User: Which surface of the target does this nanobody cover? The target is an integrase SAM-like N-terminal domain-containing protein from Gammaproteobacteria.

Target sequence: MITEKINKKPIIAEMREVMRRMNYAYKTENTYCDWVKRFIKFSGMKDRSELFEDSESKVETFLTDLTVRQNVAASTQNQAFNALVFLYKPKSKNRTTQPKKYQSKS

Starting nanobody: EVQLVESGGGLVQAGGSLRLFCAASGFTVSDYWMAWLRQAPGKRREWVALITTKGNTFYADSVKDRFTISRDNAKNTVSLQMNSLKPEDTAIYFCARIRNMQPDLWGQGTQVTVSS

Modelled complex:
């Protein structure tokens, strides 16, 4: 649907902008962005389009690695999951259709 | 034709319990990630609980330890056990099929109202 043609803005910077607009706490913002960075690195993704290739498999493999290989607590894994849910939420309201002012036409 | 039908909603007092059911037709629930979403009046739809094809479960922080998602492959259903309900749990609850980490199918929803 929306094309990510030549978007120079990093995914992380975009995420921070959205989270600030939605009034997330700074600690939550940093935590979510750190999880997303780790997920991108773990999955070896180099291109934004790769987020939508085998998404479920990439996410579950990453989360499983956290518990099986890194021995993180279930609460930590759930925190990672929440960050990834935020990452994949549609961003259309975010900036593709911005109602900047009232429309008073008839 | 593929569809999801939610049921089991109703009025319950705070501290009470309720179990929601989701019946799927036209596809096999165990082939997809399945989720429960909810939407309160005037609020954005939010995820509540999710079960993967491998049976792993995940929960939103607001419902963790109170809600349990489960799947019955023989009946092709997904359910949500909701305990220790609070007034802020009042919402329309939707069962959803997940594809590409996003809902691509959901039903009409079932109303849950928690009174104080």
């Amino acid at each position: 649907m929306i094309t990510e043609k030549i978007n120079k803005k990093p995914i992380i910077a975009e995420m921070r902008e959205v989270m600030r607009r939605m009034n997330y706490a700074y600690k939550t913002e940093n935590t979510y962005c750190d999880w997303v960075k780790r997920f991108i690195k773990f999955s070896g993704m180099k291109d934004r389009s790769e987020l939508f290739e085998d998404s479920e498999s990439k996410v579950e493999t990453f989360l499983t690695d956290l518990t099986v290989r890194q021995n993180v607590a279930a609460s930590t894994q759930n925190q990672a999951f929440n960050a990834l849910v935020f990452l994949y939420k549609p961003k259309s309201k975010n900036r593709t259709t911005q109602p900047k002012k009232y429309q008073s036409k008839s | 034709e593929v569809q999801l039908v939610e049921s089991g909603g109703g009025l319950v007092q705070a501290g009470g319990s309720l179990r929601l059911f989701c019946a799927a037709s036209g596809f096999t629930v165990s082939d997809y990630w399945m989720a429960w979403l909810r939407q309160a009046p005037g609020k954005r739809r939010e995820w509540v609980a999710l079960i993967t094809t491998k049976g792993n479960t995940f929960y939103a922080d607001s419902v963790k330890d109170r809600f349990t998602i489960s799947r019955d492959n023989a009946k092709n259903t997904v359910s949500l056990q909701m305990n220790s309900l609070k007034p802020e749990d009042t919402a329309i609850y939707f069962c959803a099929r997940i594809r590409n980490m996003q809902p691509d199918l959901w039903g009409q929803g079932t109303q849950v109202t928690v009174s104080s």

Expert: It covers a mostly helical face, with acidic E56 and E60 beside hydrophobic V59, L63, F81 and V85 and polar N78 and N82. All structures and outcomes here are computed, not measured. Numbering runs sequentially along each chain, without an antibody scheme.

User: The first trial makes W33V and T52H. Binder W33, in CDR1, packs against target E56, V59 and E60, while T52, in CDR2, hydrogen-bonds to E60. Is the variant predicted to bind worse than the parent sequence, the best design so far?

Expert: Yes, far worse, and no reliable pose emerges. Valine offers much less surface, and histidine may not reproduce the hydroxyl's bond. Either could be responsible.

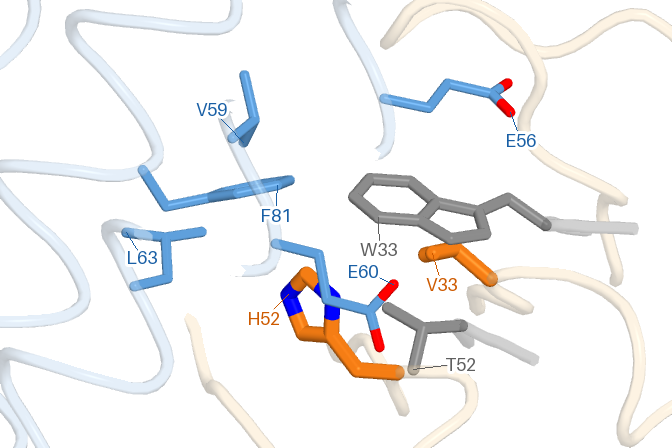
W33V and T52H near target E56, V59 and E60, with old side chains gray, new ones orange and target residues blue. Throughout, dashed lines are the polar contacts of just the one model drawn; the description keeps to bonds found in a majority of the models.

User: Next come K54Y, N56K and M101E. Binder K54 and N56 both contact target E60, and M101, in CDR3, lies against S55, E56, V59 and Y88. How does the predicted interaction change?

Expert: It is greatly diminished, leaving the placement uncertain. One plausible cause is putting a carboxylate into a partly hydrophobic site beside target E56.

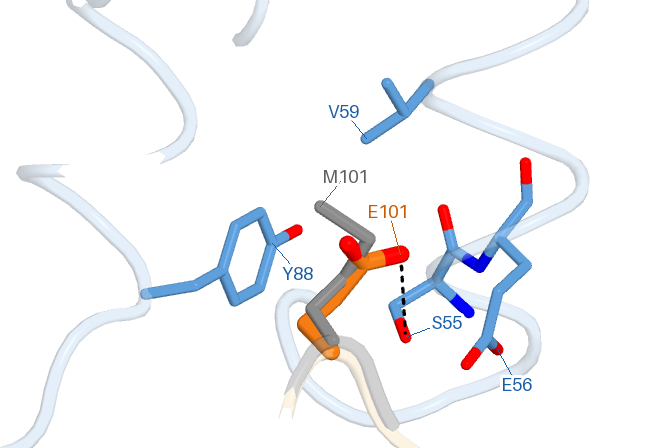
M101E with target S55, E56, V59 and Y88.

User: Rank W33F with M101K against the parent sequence. Both original residues touch target E56 and V59.

Expert: The parent sequence is predicted to bind far more strongly, and the variant finds no convincing pose. Both charges have now fared badly at binder position 101, suggesting a nonpolar preference, though neither is tested alone.

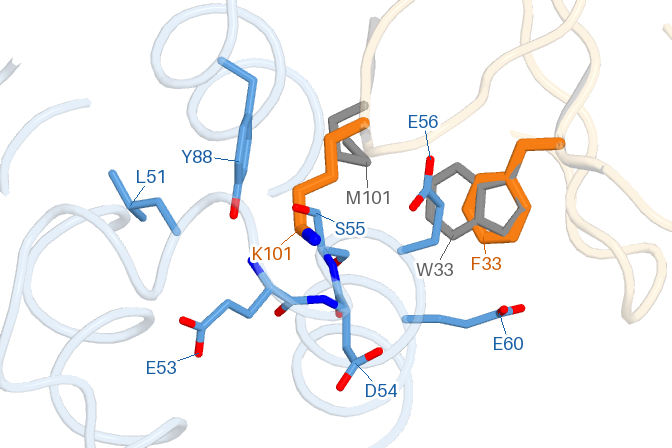
M101K and W33F, laid onto the earlier pose, near target S55, E56, E60 and Y88.

User: W33D, I98S and R99K replace the binder's tryptophan and two CDR3 residues that only graze target E56. Is predicted binding worse?

Expert: Yes, much worse, with no dependable pose. Aspartate probably brings an unwelcome negative charge toward target E56 and E60 while giving up the ring's packing.

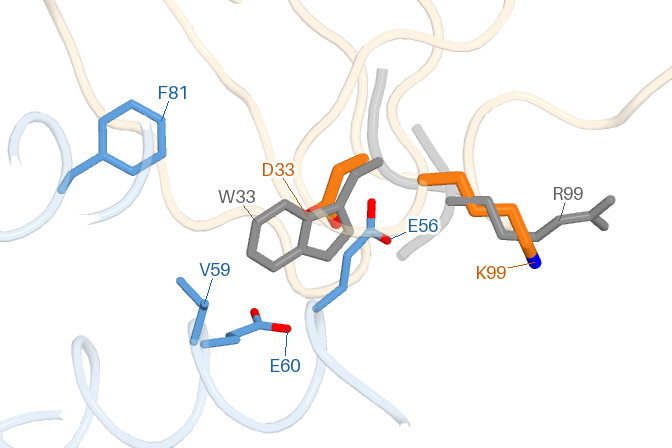
W33D and R99K near target E56, V59 and E60.

User: What do W33F, Y59F and I98M do to the modelled interaction? Besides W33 and I98, they change binder Y59, whose backbone bonds to target N78.

Expert: It is enhanced, and this becomes the parent sequence. Binder F33 packs only on target E56, F59's backbone bonds to both N78 and N82, and M98 still just brushes E56. Binder M101 stops packing on E56. The added bond may help, but no edit can be singled out. Since W33F is tolerated here, M101K looks the likelier culprit earlier.

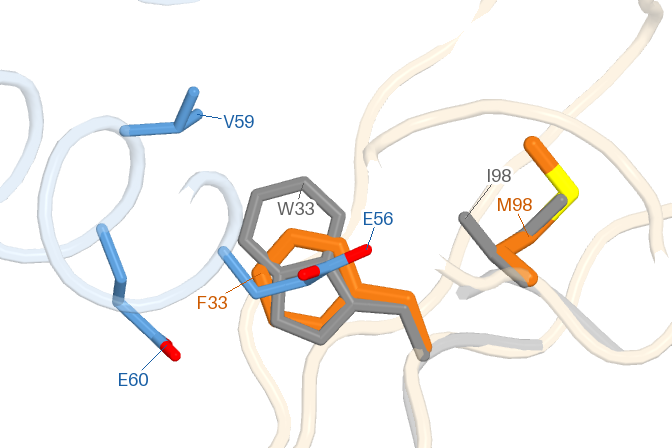
W33F and I98M near target E56, V59 and E60, with the old binder laid onto the new pose.

User: Now F33W, L50V and F59L. Binder F33 touches target E56, L50 touches F81, and F59 bonds to N78 and N82. Which design is expected to bind more strongly?

Expert: Neither; they look equivalent, so the parent sequence stays. Tryptophan regains target V59 and E60, and valine still reaches F81. However, the backbone bond to N82 goes, as does binder W47's contact with V85. Gains and losses may cancel.

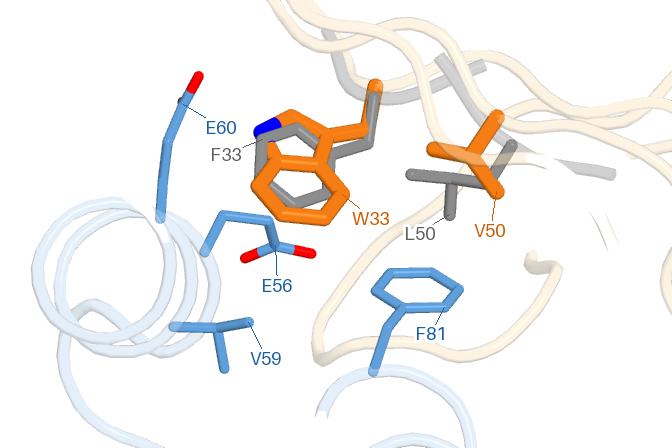
F33W and L50V with target E56, V59, E60 and F81.

User: With F33I and T53R, the binder swaps the ring on target E56 and a threonine hydrogen-bonded to E60. Is the prediction worse?

Expert: Yes, by a wide margin. Isoleucine still touches E56, arginine forms a salt bridge with E60, and binder N100 gains a backbone bond to S55. Yet binder T52 and N56 lose their bonds to E60, and K54 its packing there. One salt bridge may be poor compensation for that network, though the missing ring could also matter.

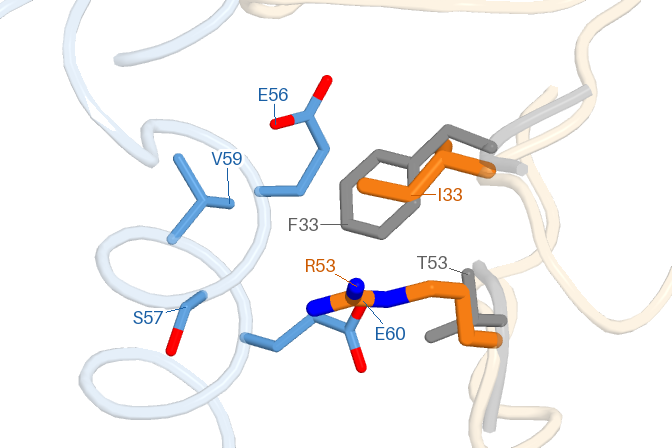
T53R and F33I near target E56, V59 and E60.

User: How do F33K, L50V and K54R alter predicted binding? The outgoing residues rest on target E56, F81 and E60, respectively.

Expert: It drops sharply, and no pose is trustworthy. L50V has appeared in a comparable design, so suspicion falls on the other edits. Positive charge near the glutamates apparently isn't enough.

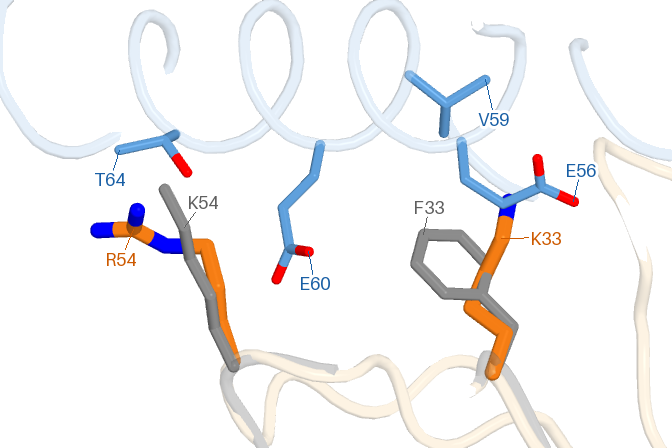
F33K and K54R, laid onto the earlier pose, near target E56, E60 and T64.

User: Rank R99W with Q102M against the parent sequence. Binder R99 skims target E56, and Q102 hydrogen-bonds to the backbone of Y88.

Expert: The variant is predicted to be stronger and becomes the parent sequence. Binder W99 still hardly meets E56, M102 trades the bond for packing on target P90, and binder E1 picks up K105. Methionine suits proline's nonpolar ring, but the contacts leave tryptophan's contribution unexplained.

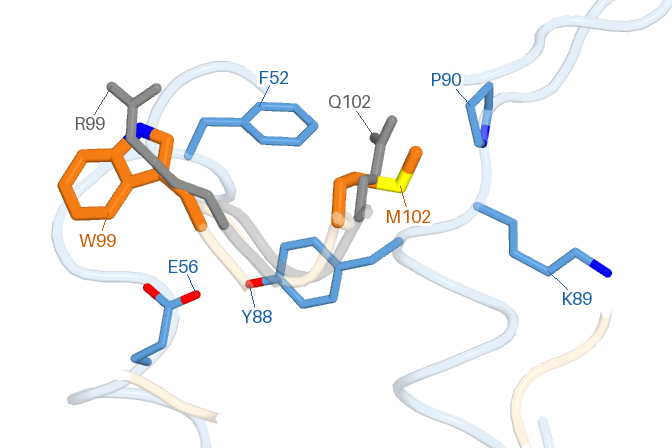
Q102M and R99W near target E56, Y88 and P90.

User: Take K54P and F58G. Binder K54 leans on target E60, and F58 on L63, Q77 and F81. Is this expected to bind worse?

Expert: Yes, far worse, without a credible pose. Glycine removes a ring from the hydrophobic patch, and proline may distort the loop around E60.

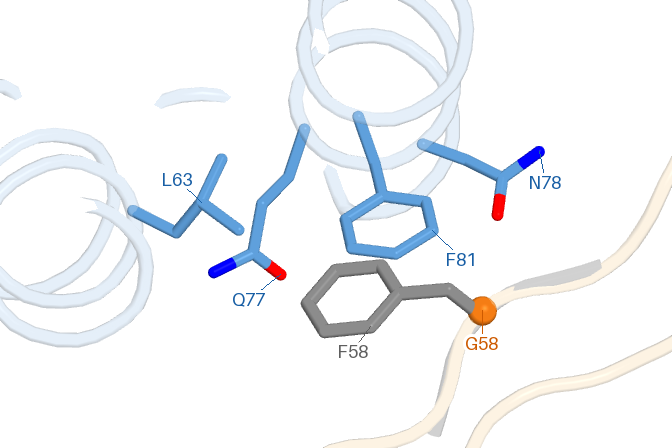
F58G, laid onto the earlier pose, with target L63, Q77, N78 and F81.

User: What is the predicted effect of F33Q, K54R and F59V? Binder F33 now packs on target E56 and E60, K54 on E60, and F59 bonds to N78 and N82.

Expert: The interaction is much diminished, and the pose unresolved. Losing the ring at position 33 is a plausible cause, although K54R also appears in an earlier poor variant.

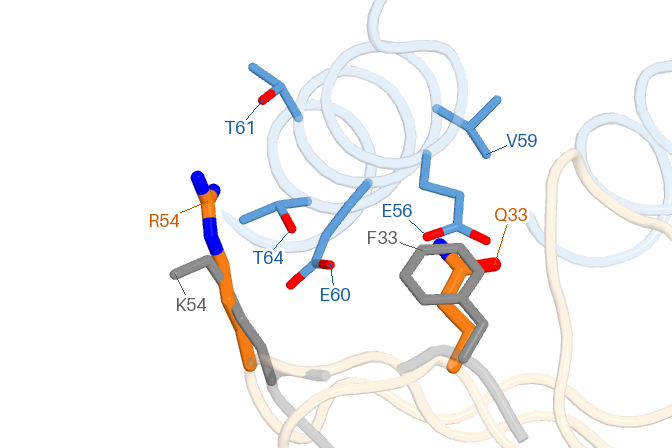
F33Q and K54R near target E56, E60 and T64.

User: Consider N56M and D104Y. Binder N56 hydrogen-bonds to target E60, while D104 has no lasting contact. Which design ranks higher?

Expert: The variant is predicted to bind more strongly and is the new parent sequence. Binder M56 packs on target L63, K54's backbone now bonds to E60, and F58 adds N78. Binder E1 and W106 lose touch with target K105 and K100, respectively. Methionine plausibly extends the hydrophobic patch while E60 remains satisfied. Y104 makes no steady contact either, so its role is unclear.

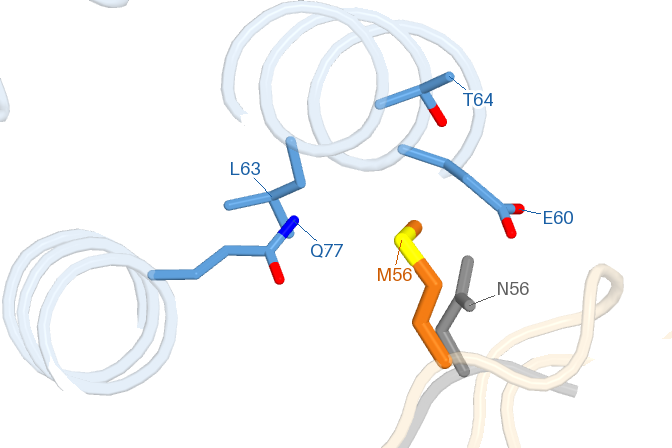
N56M with target E60, L63, T64 and Q77.

User: Then N100R and M102Q. Binder N100 packs on target F52 and bonds to S55 and, through its backbone, E56; M102 sits on P90. Is predicted binding worse?

Expert: No, they're comparable, and the parent sequence stands. Arginine keeps the F52 packing and E56 bond, but bonds to F52's backbone instead of S55. Glutamine recovers the bond to Y88's backbone. These positions seem to accept alternative contacts.

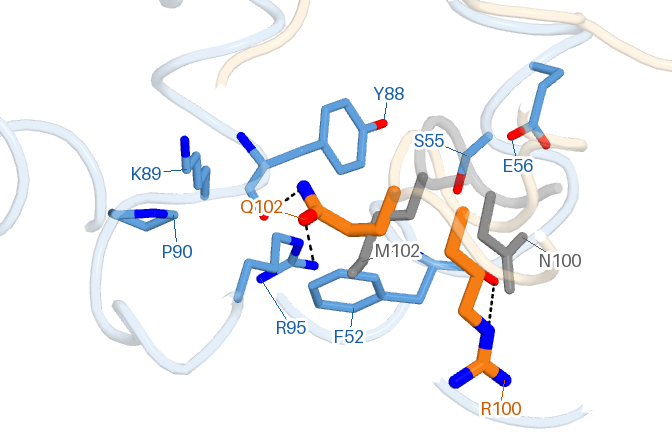
N100R and M102Q near target F52, S55, E56, Y88 and P90.

User: How do F33N and Y104G change the modelled interaction? Binder F33 covers target E56 and E60, and Y104 has no stable partner.

Expert: It is greatly weakened, with no settled pose. Asparagine probably cannot replace the ring's packing, and glycine might loosen CDR3.

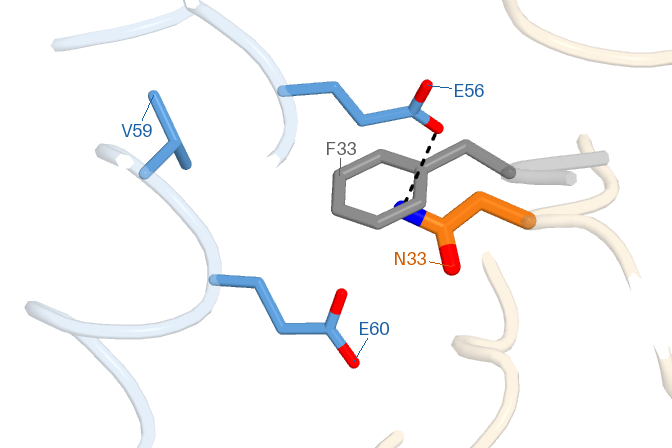
F33N with target E56, V59 and E60.

User: Rank F33M with F58Y against the parent sequence. One binder ring lies on target E56 and E60, the other on L63, Q77, N78 and F81.

Expert: The parent sequence is far stronger in the prediction. Methionine touches E56, V59 and E60, and tyrosine keeps everything but N78, so the contacts hardly explain the drop. A flexible chain at 33 or an added hydroxyl at 58 may fit poorly.

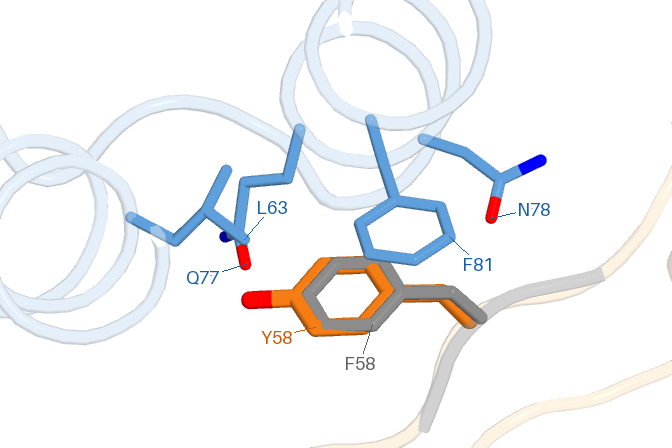
F58Y with target L63, Q77, N78 and F81.

User: F59S and M102N replace the binder residue bonded to target N78 and N82 and the one on P90. Is the variant expected to be worse?

Expert: No, about the same, so the parent sequence is kept. Serine retains both bonds, which need only backbone atoms. Asparagine bonds to target Y88's backbone and touches P99, while binder F58 loses N78. Neither large side chain appears essential.

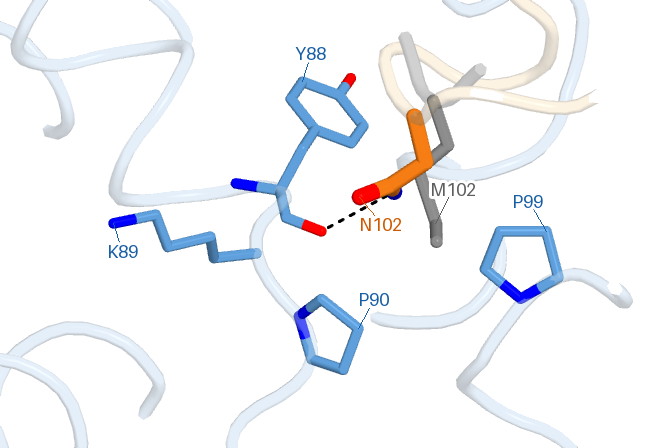
M102N with target Y88, P90 and P99.

User: What do F33Y and F59Y do to predicted binding? They add hydroxyls to the binder's ring on target E56 and E60 and to the residue bonded to N78 and N82.

Expert: They diminish it greatly. Binder Y59 keeps both bonds, and Y33 bonds to E60 and the backbone of E56. But binder T53 and K54 lose their bonds to E60, and F58 loses N78. Since position 59 tolerates even serine, the likelier cause is Y33 competing with CDR2 for E60.

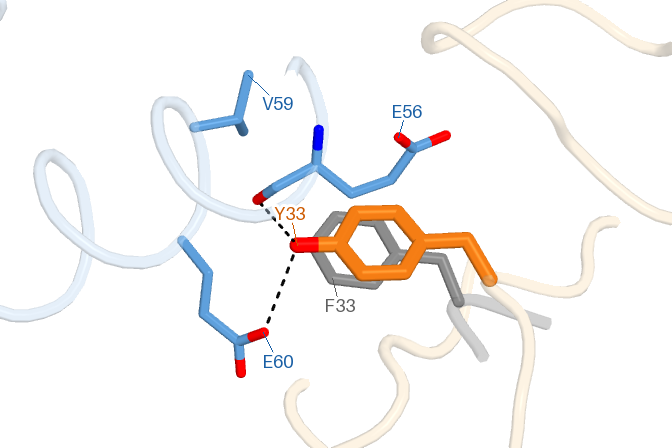
F33Y with target E56, V59 and E60.

User: Which design is best overall?

Expert: The one carrying W33F, N56M, Y59F, I98M, R99W, Q102M and D104Y. It is predicted to bind far better than the start, with a confidently modelled interface.

Final sequence: EVQLVESGGGLVQAGGSLRLFCAASGFTVSDYFMAWLRQAPGKRREWVALITTKGMTFFADSVKDRFTISRDNAKNTVSLQMNSLKPEDTAIYFCARMWNMMPYLWGQGTQVTVSS

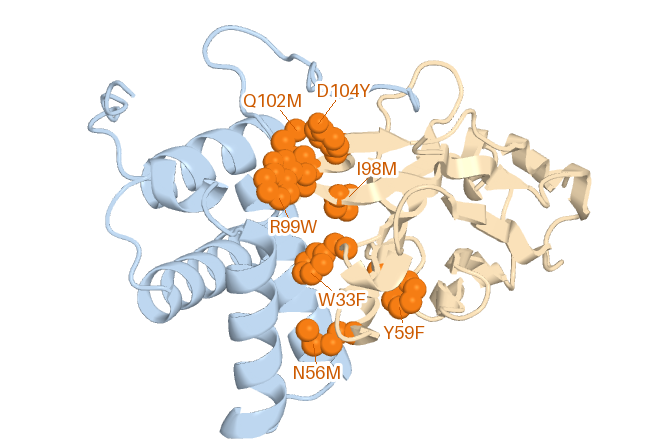
The final complex, with the target pale blue, the binder pale orange and side chains that differ from the start as orange spheres.

User: So what does this target want from a binder?

Expert: The predictions favor phenylalanine or tryptophan at binder position 33, over target E56 and E60, with T52, T53 and the backbone of K54 hydrogen-bonding to E60. They favor nonpolar cover for target L63, F81 and V85 from binder W47, L50, M56 and F58, and an uncharged M101 against V59, F81 and Y88.

Binder positions 59 and 100 bond through their backbones and allow more variety, while 102 accepts either nonpolar packing or an amide bonded to target Y88's backbone.

Most edits come in groups, so individual blame is uncertain. Still, the predictions argue against other residues at binder position 33, even tyrosine, against charge at 101, against replacing F58, and against new polar contacts that displace CDR2's bonds to target E60.